# Fitting a nanobody to a charged helical surface

The site on this target, a DinB-like domain-containing protein, posed a problem of mixed chemistry. Its helices and adjoining loops placed hydrophobic side chains among lysines, arginines and glutamates. Covering a greasy patch is generally favorable, but stripping water from a neighboring charge is costly unless the binder supplies a polar partner.

Target sequence: MTAKLEHLALFSGKIRDSSPKRFEQVPDGQENIRLLPDAMSMADLLVHLIQSDKVLFSILKTKHIPENRGQPQLAKTIERAEYDPLHHEFRQRKGMGHQFIVGLSEEQLQTNITSKRMGGLTTMPLLEALYGFLDHEIHHRSKLALYLNHLSI

Starting nanobody sequence: QVQLVESGGGLVQPGGSLRLSCAASGFIYRLDAMGWYRQAPGKQRELVARFDFFGITDYADSVKGRFTISGDNAKNTVYLQMNSLKPEDTAVYYCNAARFTSPNIYDTEDYWGQGTQVTVSS

The two are predicted to dock like this:
Amino acid sequence: MTAKLEHLALFSGKIRDSSPKRFEQVPDGQENIRLLPDAMSMADLLVHLIQSDKVLFSILKTKHIPENRGQPQLAKTIERAEYDPLHHEFRQRKGMGHQFIVGLSEEQLQTNITSKRMGGLTTMPLLEALYGFLDHEIHHRSKLALYLNHLSI
Amino acid sequence: QVQLVESGGGLVQPGGSLRLSCAASGFIYRLDAMGWYRQAPGKQRELVARFDFFGITDYADSVKGRFTISGDNAKNTVYLQMNSLKPEDTAVYYCNAARFTSPNIYDTEDYWGQGTQVTVSS
């Protein structure tokens, strides 16, 4: 296993282990509050991160990150009875995503992946794309941290 | 859990068209793919059409160019538009939904509808 894969696996594993623990801290009854009218709620963030992870299992086959990668169904209220199963699904997908990453070969990390955004097509190695997914998860869970601070948690 | 309800089957003449619908309900957030299978009497169930939520569609060779699978994410519904129907298309059509259980997209937890009969005869 190369140093690049070891570093990716270690860092990704830490993030994938910690993100579900942060979402566990969401208080009953607060799942759908919005700090701004157009902001994602804590439940919306959870659904969004589940949808983003779905891309990982097909990315070696498609070699593509879709522009509309399963945009969350905003304006839907997620009650606690649905939130708890969503949190469980998120934890399971973090585990499956980790198994995907640790199973990668050095050759697969060099696979060219395309992504379309802002009127342009970008090509990058899978390794870079995977760090992009980590950046995306950290970005959104920092919004969760803001919500939890607002609620004195 | 996930429930699938099919509709739109029936009797049609050769060369005719039908549109099948499948509505998913329950805990749909776990679904990664949906599709249609069919089973004629005395035959094994076979894939007709499938799409995953990553934008890949797959069709059996026998239906390419005649059948189109599509989805309505707002209604959690998939459709199978069946054109130029032949007697060989006569079967019970089953809606399928799949949750991937490993990075191997063929390792799935599957959910099935009850089936809807399609009969193509003169």

All structures and outcomes here were computed rather than measured, so they remain unverified predictions. Residues are numbered sequentially along each chain, not by an antibody convention. Each variant was made from the best design so far, called the incumbent, and compared with it. CDR1, CDR2 and CDR3 are the binder's recognition loops.

## 1. Arg30Ser

The predicted consequence of Arg30Ser for complex formation was a gain. This CDR1 position made a backbone hydrogen bond to target Arg93 both before and after the swap, while binder Phe27 gained packing against target Glu82. A small, neutral side chain may have preserved the bond without placing another charge near the target's charged residues. Ser30 was carried forward.

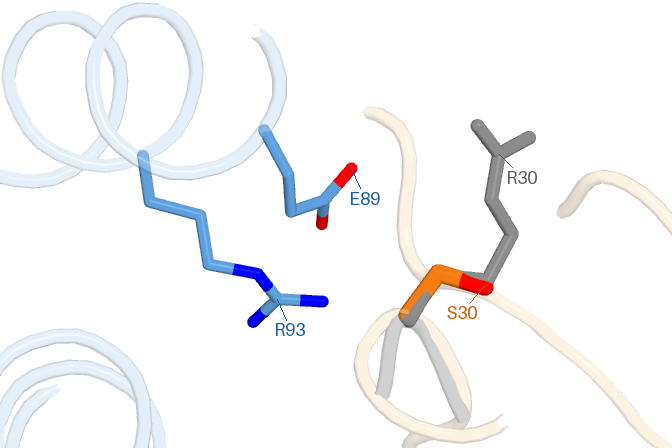
Arg30Ser, with the old side chain in gray, the new one in orange, and target Glu89 and Arg93 in blue. Only one of the repeated predictions is pictured each time, with dashes for its possible hydrogen bonds; the text goes by what most predictions agree on, which may be fewer bonds.

## 2. Ile28Leu + Arg99Glu

Following Ile28Leu + Arg99Glu, the modelled complex showed severely impaired binding. Binder Ile28 in CDR1 had made no consistent contact. Binder Arg99 in CDR3 had formed a salt bridge with target Glu89 and a hydrogen bond to Gln92, despite lying near the target's like-charged Arg93.

The variant could not be placed reliably on the target. Charge reversal plausibly turned attraction to Glu89 into repulsion, although neither swap was tested alone. The incumbent stayed.

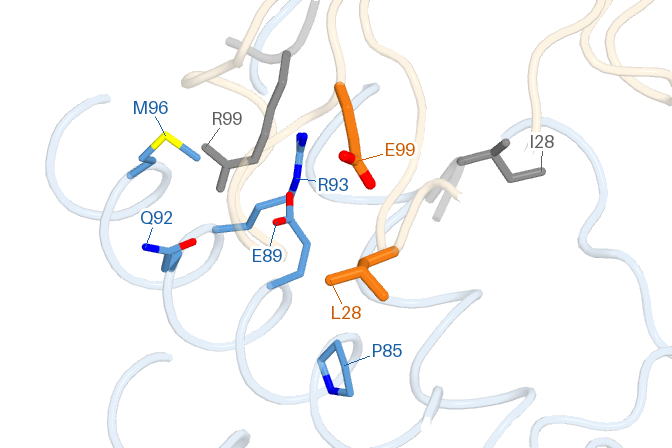
Ile28Leu + Arg99Glu laid onto the incumbent's pose, with target Pro85, Glu89, Gln92, Arg93 and Met96.

## 3. Phe100Ala

What Phe100Ala did to predicted binding was reduce it sharply. The binder's Phe100, in CDR3, had only grazed target Met96, yet trimming it to a methyl group left no dependable binding orientation. So faint a contact did not explain so large a loss. The swap was discarded.

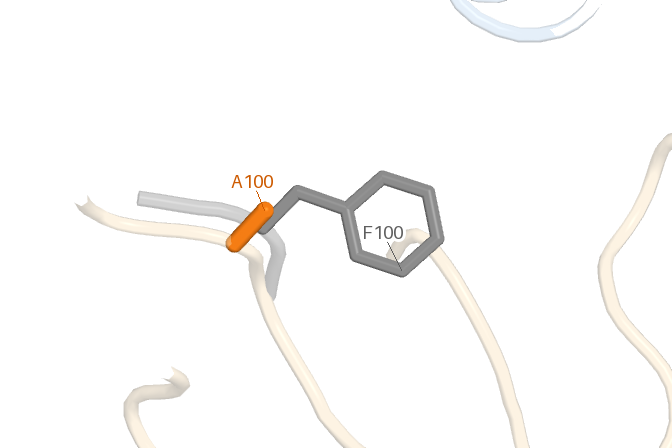
Phe100Ala superimposed on the incumbent's pose, with no target residue near enough to be drawn.

## 4. Tyr29Trp + Phe54Arg

Tyr29Trp + Phe54Arg was predicted to make a far poorer binder than the incumbent. Binder Tyr29 in CDR1 had rested against target Val47, Glu82 and Leu86, with a hydrogen bond to Lys76 and a backbone hydrogen bond to Lys54. Binder Phe54 in CDR2 had covered target Lys54 and Val55.

No convincing complex emerged. Tryptophan may have been the wrong shape, or arginine may have been repelled by target Lys54, but the pairing left the cause open. Neither swap was kept.

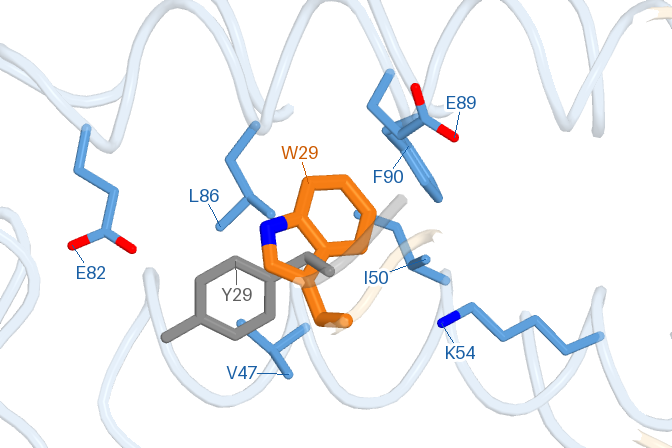
Tyr29Trp laid onto the incumbent's pose, among target residues including Val47, Lys54, Glu82 and Leu86.

## 5. Phe27Tyr

For Phe27Tyr, computed binding to the target was much lower. The binder's Phe27, in CDR1, had lain across target Glu82, Pro85, Leu86 and Glu89, whereas the variant's placement was uncertain. Tyrosine differs only by a hydroxyl, which needs both room and a hydrogen-bond partner when buried. This patch may have failed to offer those in a suitable geometry, and phenylalanine remained.

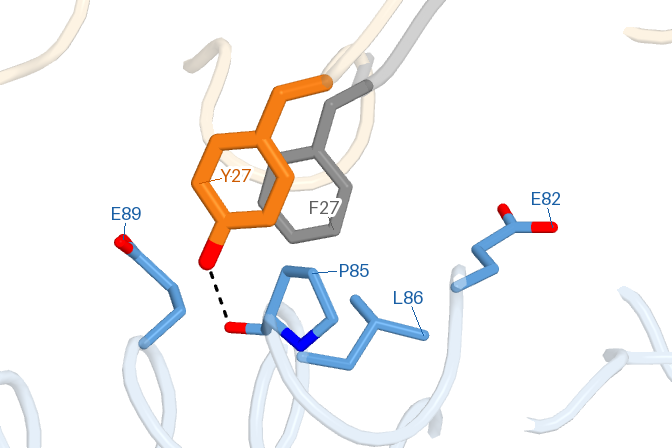
Phe27Tyr beside target Glu82, Pro85, Leu86 and Glu89.

## 6. Tyr29His

Tyr29His brought a large predicted loss in complex formation. Tyrosine had bridged the target's hydrophobic Val47 and Leu86 and its polar Lys76, and with histidine no bound arrangement was well defined. The smaller, more polar ring probably could not reproduce tyrosine's combination of surface and reach. The incumbent was unchanged.

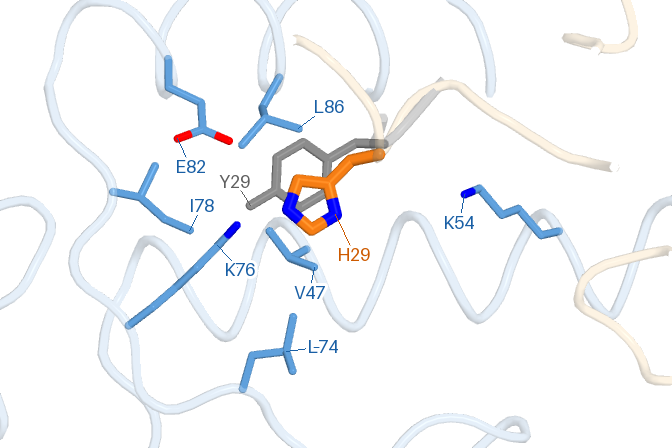
Tyr29His among target residues including Val47, Lys54, Lys76, Glu82 and Leu86.

## 7. Asp32Tyr

Following Asp32Tyr, predicted binding was greatly impaired. Binder Asp32 in CDR1 had formed a salt bridge with target Arg93, and the variant had no trustworthy pose. A bulky neutral ring cannot balance an arginine's charge as a carboxylate does, so the missing ion pair was a likely cause, perhaps along with crowding. Aspartate was retained.

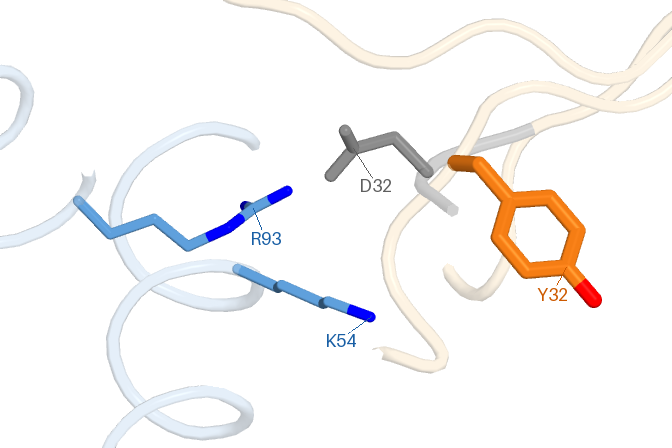
Asp32Tyr superimposed on the incumbent's pose, with target Lys54 and Arg93.

## 8. Leu31Ile

What Leu31Ile did to modelled binding was improve it. This CDR1 residue kept its backbone hydrogen bond to target Lys54. The new contacts appeared in CDR3, where binder Phe100 and Ile105 both settled against target Phe57.

Isoleucine is the same size as leucine but branches closer to the backbone. It may therefore have acted indirectly, by adjusting how the binder's loops sat together. Ile31 joined Ser30 in the incumbent.

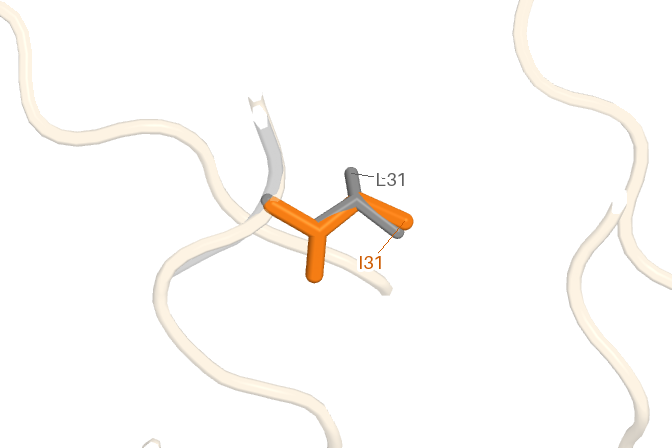
Leu31Ile, with no target residue close enough to be drawn.

## 9. Ser30Asp + Asp52Tyr

With Ser30Asp + Asp52Tyr, the nanobody was expected to bind far more poorly than the incumbent. Binder Ser30 had made its backbone hydrogen bond to target Arg93, while binder Asp52 in CDR2 had only brushed target Ser58.

The variant's position on the target was unresolved. The new aspartate might have been repelled by target Glu89, or the tyrosine might have crowded CDR2. These effects could not be separated, and both swaps were dropped.

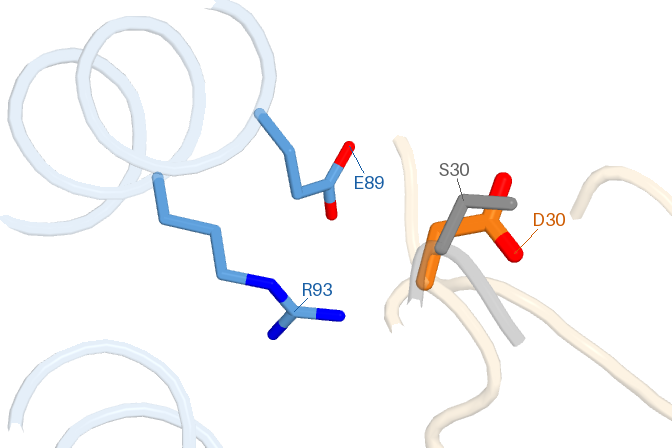
Ser30Asp near target Glu89 and Arg93.

## 10. Phe100Ala

For Phe100Ala, now made alongside Ile31, predicted binding was again much lower. This time the binder's ring had been packed against target Phe57, and its removal left no reliable complex. Lost aromatic contact was at best a partial explanation, because the same swap had done as badly in variant 3, without that packing to lose. The ring may have helped position CDR3 in these two backgrounds. The incumbent stood.

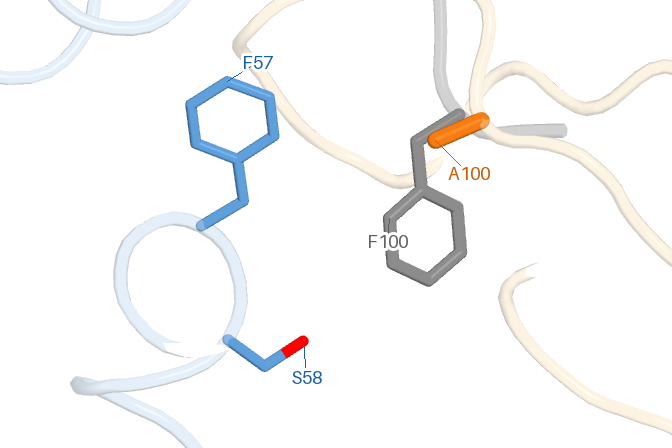
Phe100Ala beside target Phe57 and Ser58.

## 11. Tyr29Glu + Ile56Ser

The computed effect of Tyr29Glu + Ile56Ser on complex formation was a heavy loss. Binder Tyr29 had retained its packing and backbone bond, with its other hydrogen bond now going to target Glu82. Binder Ile56 in CDR2 had leaned on target Lys61 and Thr62.

No credible pose was found. Both swaps removed hydrophobic surface, and glutamate would have brought a like charge toward target Glu82, so either could have contributed. Neither was adopted.

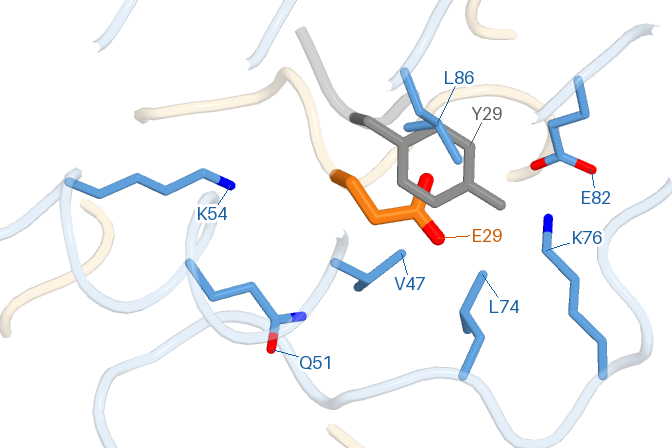
Tyr29Glu among target residues including Val47, Lys54, Lys76, Glu82 and Leu86.

## 12. Tyr29Phe

Following Tyr29Phe, the complex showed much weaker predicted binding. Phenylalanine preserved the ring that had met target Val47, Glu82 and Leu86, but lacked the hydroxyl able to bond with Glu82 or Lys76. The variant could not be oriented with confidence, suggesting that the ring alone was insufficient. Tyr29 stayed.

This mirrored variant 5: the predictions opposed adding a hydroxyl at binder position 27 and opposed removing one at position 29.

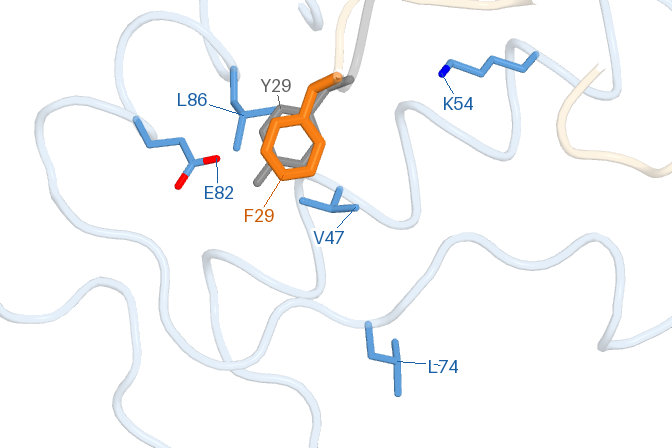
Tyr29Phe with target Val47, Lys54, Leu74, Glu82 and Leu86.

## 13. Ile56Asn

Relative to the incumbent, Ile56Asn improved predicted binding. Isoleucine had packed against target Lys61 and Thr62. Asparagine gave up the lysine contact, stayed against Thr62 and added a hydrogen bond to target Ser58. An amide, which can both donate and accept hydrogen bonds, probably matched this polar stretch of helix better than a hydrocarbon did. Asn56 was carried forward.

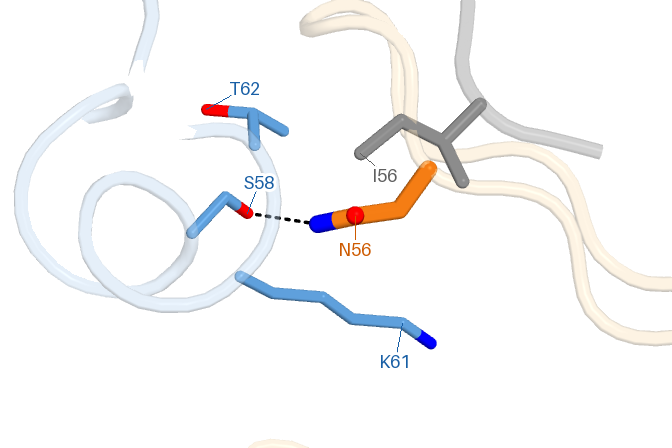
Ile56Asn beside target Ser58, Lys61 and Thr62.

## 14. Phe54Met + Thr101Val

Phe54Met + Thr101Val was predicted to give a better binder than the incumbent. Binder Phe54 had by then been touching target Lys54, Val55, Ser58, Pro66 and Arg69. Methionine kept all of these and also reached target Asn68. In CDR3, binder position 101 only skimmed target Met96, whether as threonine or valine.

A flexible hydrophobic chain may have followed the surface between helix and loop better than a rigid ring, but no variant isolated its share of the gain. Both swaps entered the incumbent.

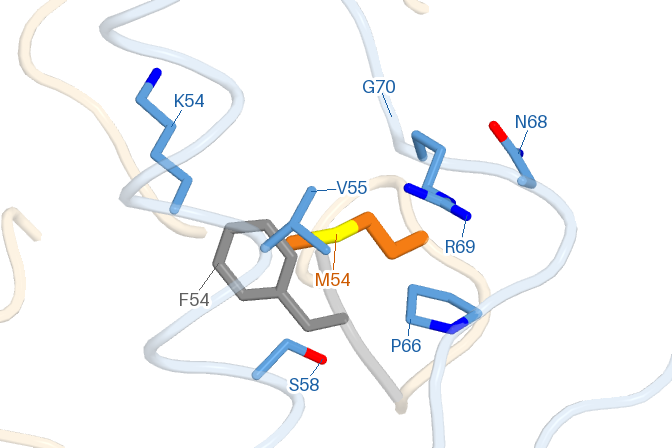
Phe54Met with target Lys54, Val55, Ser58, Pro66, Asn68, Arg69 and Gly70.

## 15. Phe100Ala + Glu109Asp

For Phe100Ala + Glu109Asp, modelled binding was higher. In this incumbent, binder Phe100 had made only glancing contact with target Phe57 and Met96, whereas alanine packed against Phe57. Binder position 109, also in CDR3, had no persistent target contact before or after.

Elsewhere, binder Phe27 regained packing with target Glu82, binder Pro103 met target Lys61, and the binder's framework residue Asn73 formed a hydrogen bond to target Asn68. Binder Arg99 lost its bond to target Gln92, and binder Ile105 left target Lys61.

Alanine had been strongly disfavored in variants 3 and 10. The intervening swaps, Glu109Asp or both may have let CDR3 sit differently, so the gain could not be assigned to alanine alone. Both swaps were kept.

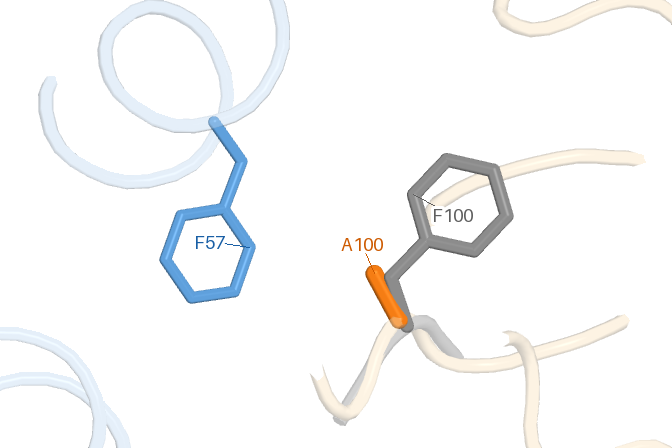
Phe100Ala next to target Phe57.

## 16. Ser102Thr

Ser102Thr made essentially no difference to predicted complex formation. This CDR3 position lightly touched target Phe57 with either side chain, so the extra methyl group apparently found little to do. Binder Asn73 gained packing against target Gly70 without evident benefit, and the incumbent kept its serine.

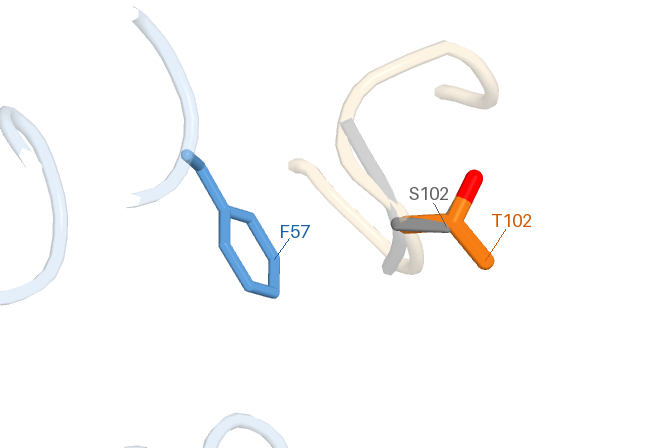
Ser102Thr next to target Phe57.

## The best design

The best design was variant 15, which carried Arg30Ser + Leu31Ile + Phe54Met + Ile56Asn + Phe100Ala + Thr101Val + Glu109Asp. It was predicted to bind far better than the starting nanobody, and its interface was modelled with confidence.

Final sequence: QVQLVESGGGLVQPGGSLRLSCAASGFIYSIDAMGWYRQAPGKQRELVARFDFMGNTDYADSVKGRFTISGDNAKNTVYLQMNSLKPEDTAVYYCNAARAVSPNIYDTDDYWGQGTQVTVSS

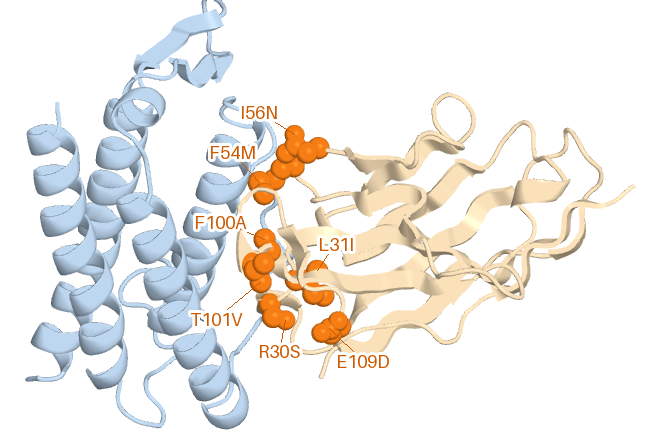
The whole final complex, with the target in pale blue, the binder in pale orange and side chains that differ from the start as orange spheres.

## What this target wanted from a binder

In CDR1, the predictions favored Phe27 and Tyr29 over the patch around target Leu86, and an acidic Asp32 opposite target Arg93. Even close aromatic relatives fared badly, although Tyr29's hydrogen bonds to target Lys76 and Glu82 were absent from the final model, leaving its hydroxyl's role uncertain. A small, neutral Ser30 and a branched Ile31 suited the positions that bonded through the backbone.

In CDR2, the favored design placed a flexible, hydrophobic Met54 across target Val55 and Pro66, and a polar Asn56 against target Ser58. Binder Phe53 made a backbone hydrogen bond to target Asn68 and binder Asp58 paired with target Lys61, though neither was varied.

In CDR3, the favored design kept a positive Arg99 opposite target Glu89. Compact Ala100 and Pro103 met target Phe57, with the proline also reaching the target's Leu60, Lys61 and Phe100.

The predictions argued against altering the CDR1 aromatics at positions 27 and 29, or removing the charges that faced target Arg93 and, less certainly, Glu89. They also argued against shrinking binder position 100 without regard to context, since alanine was favored there only in the company of other swaps.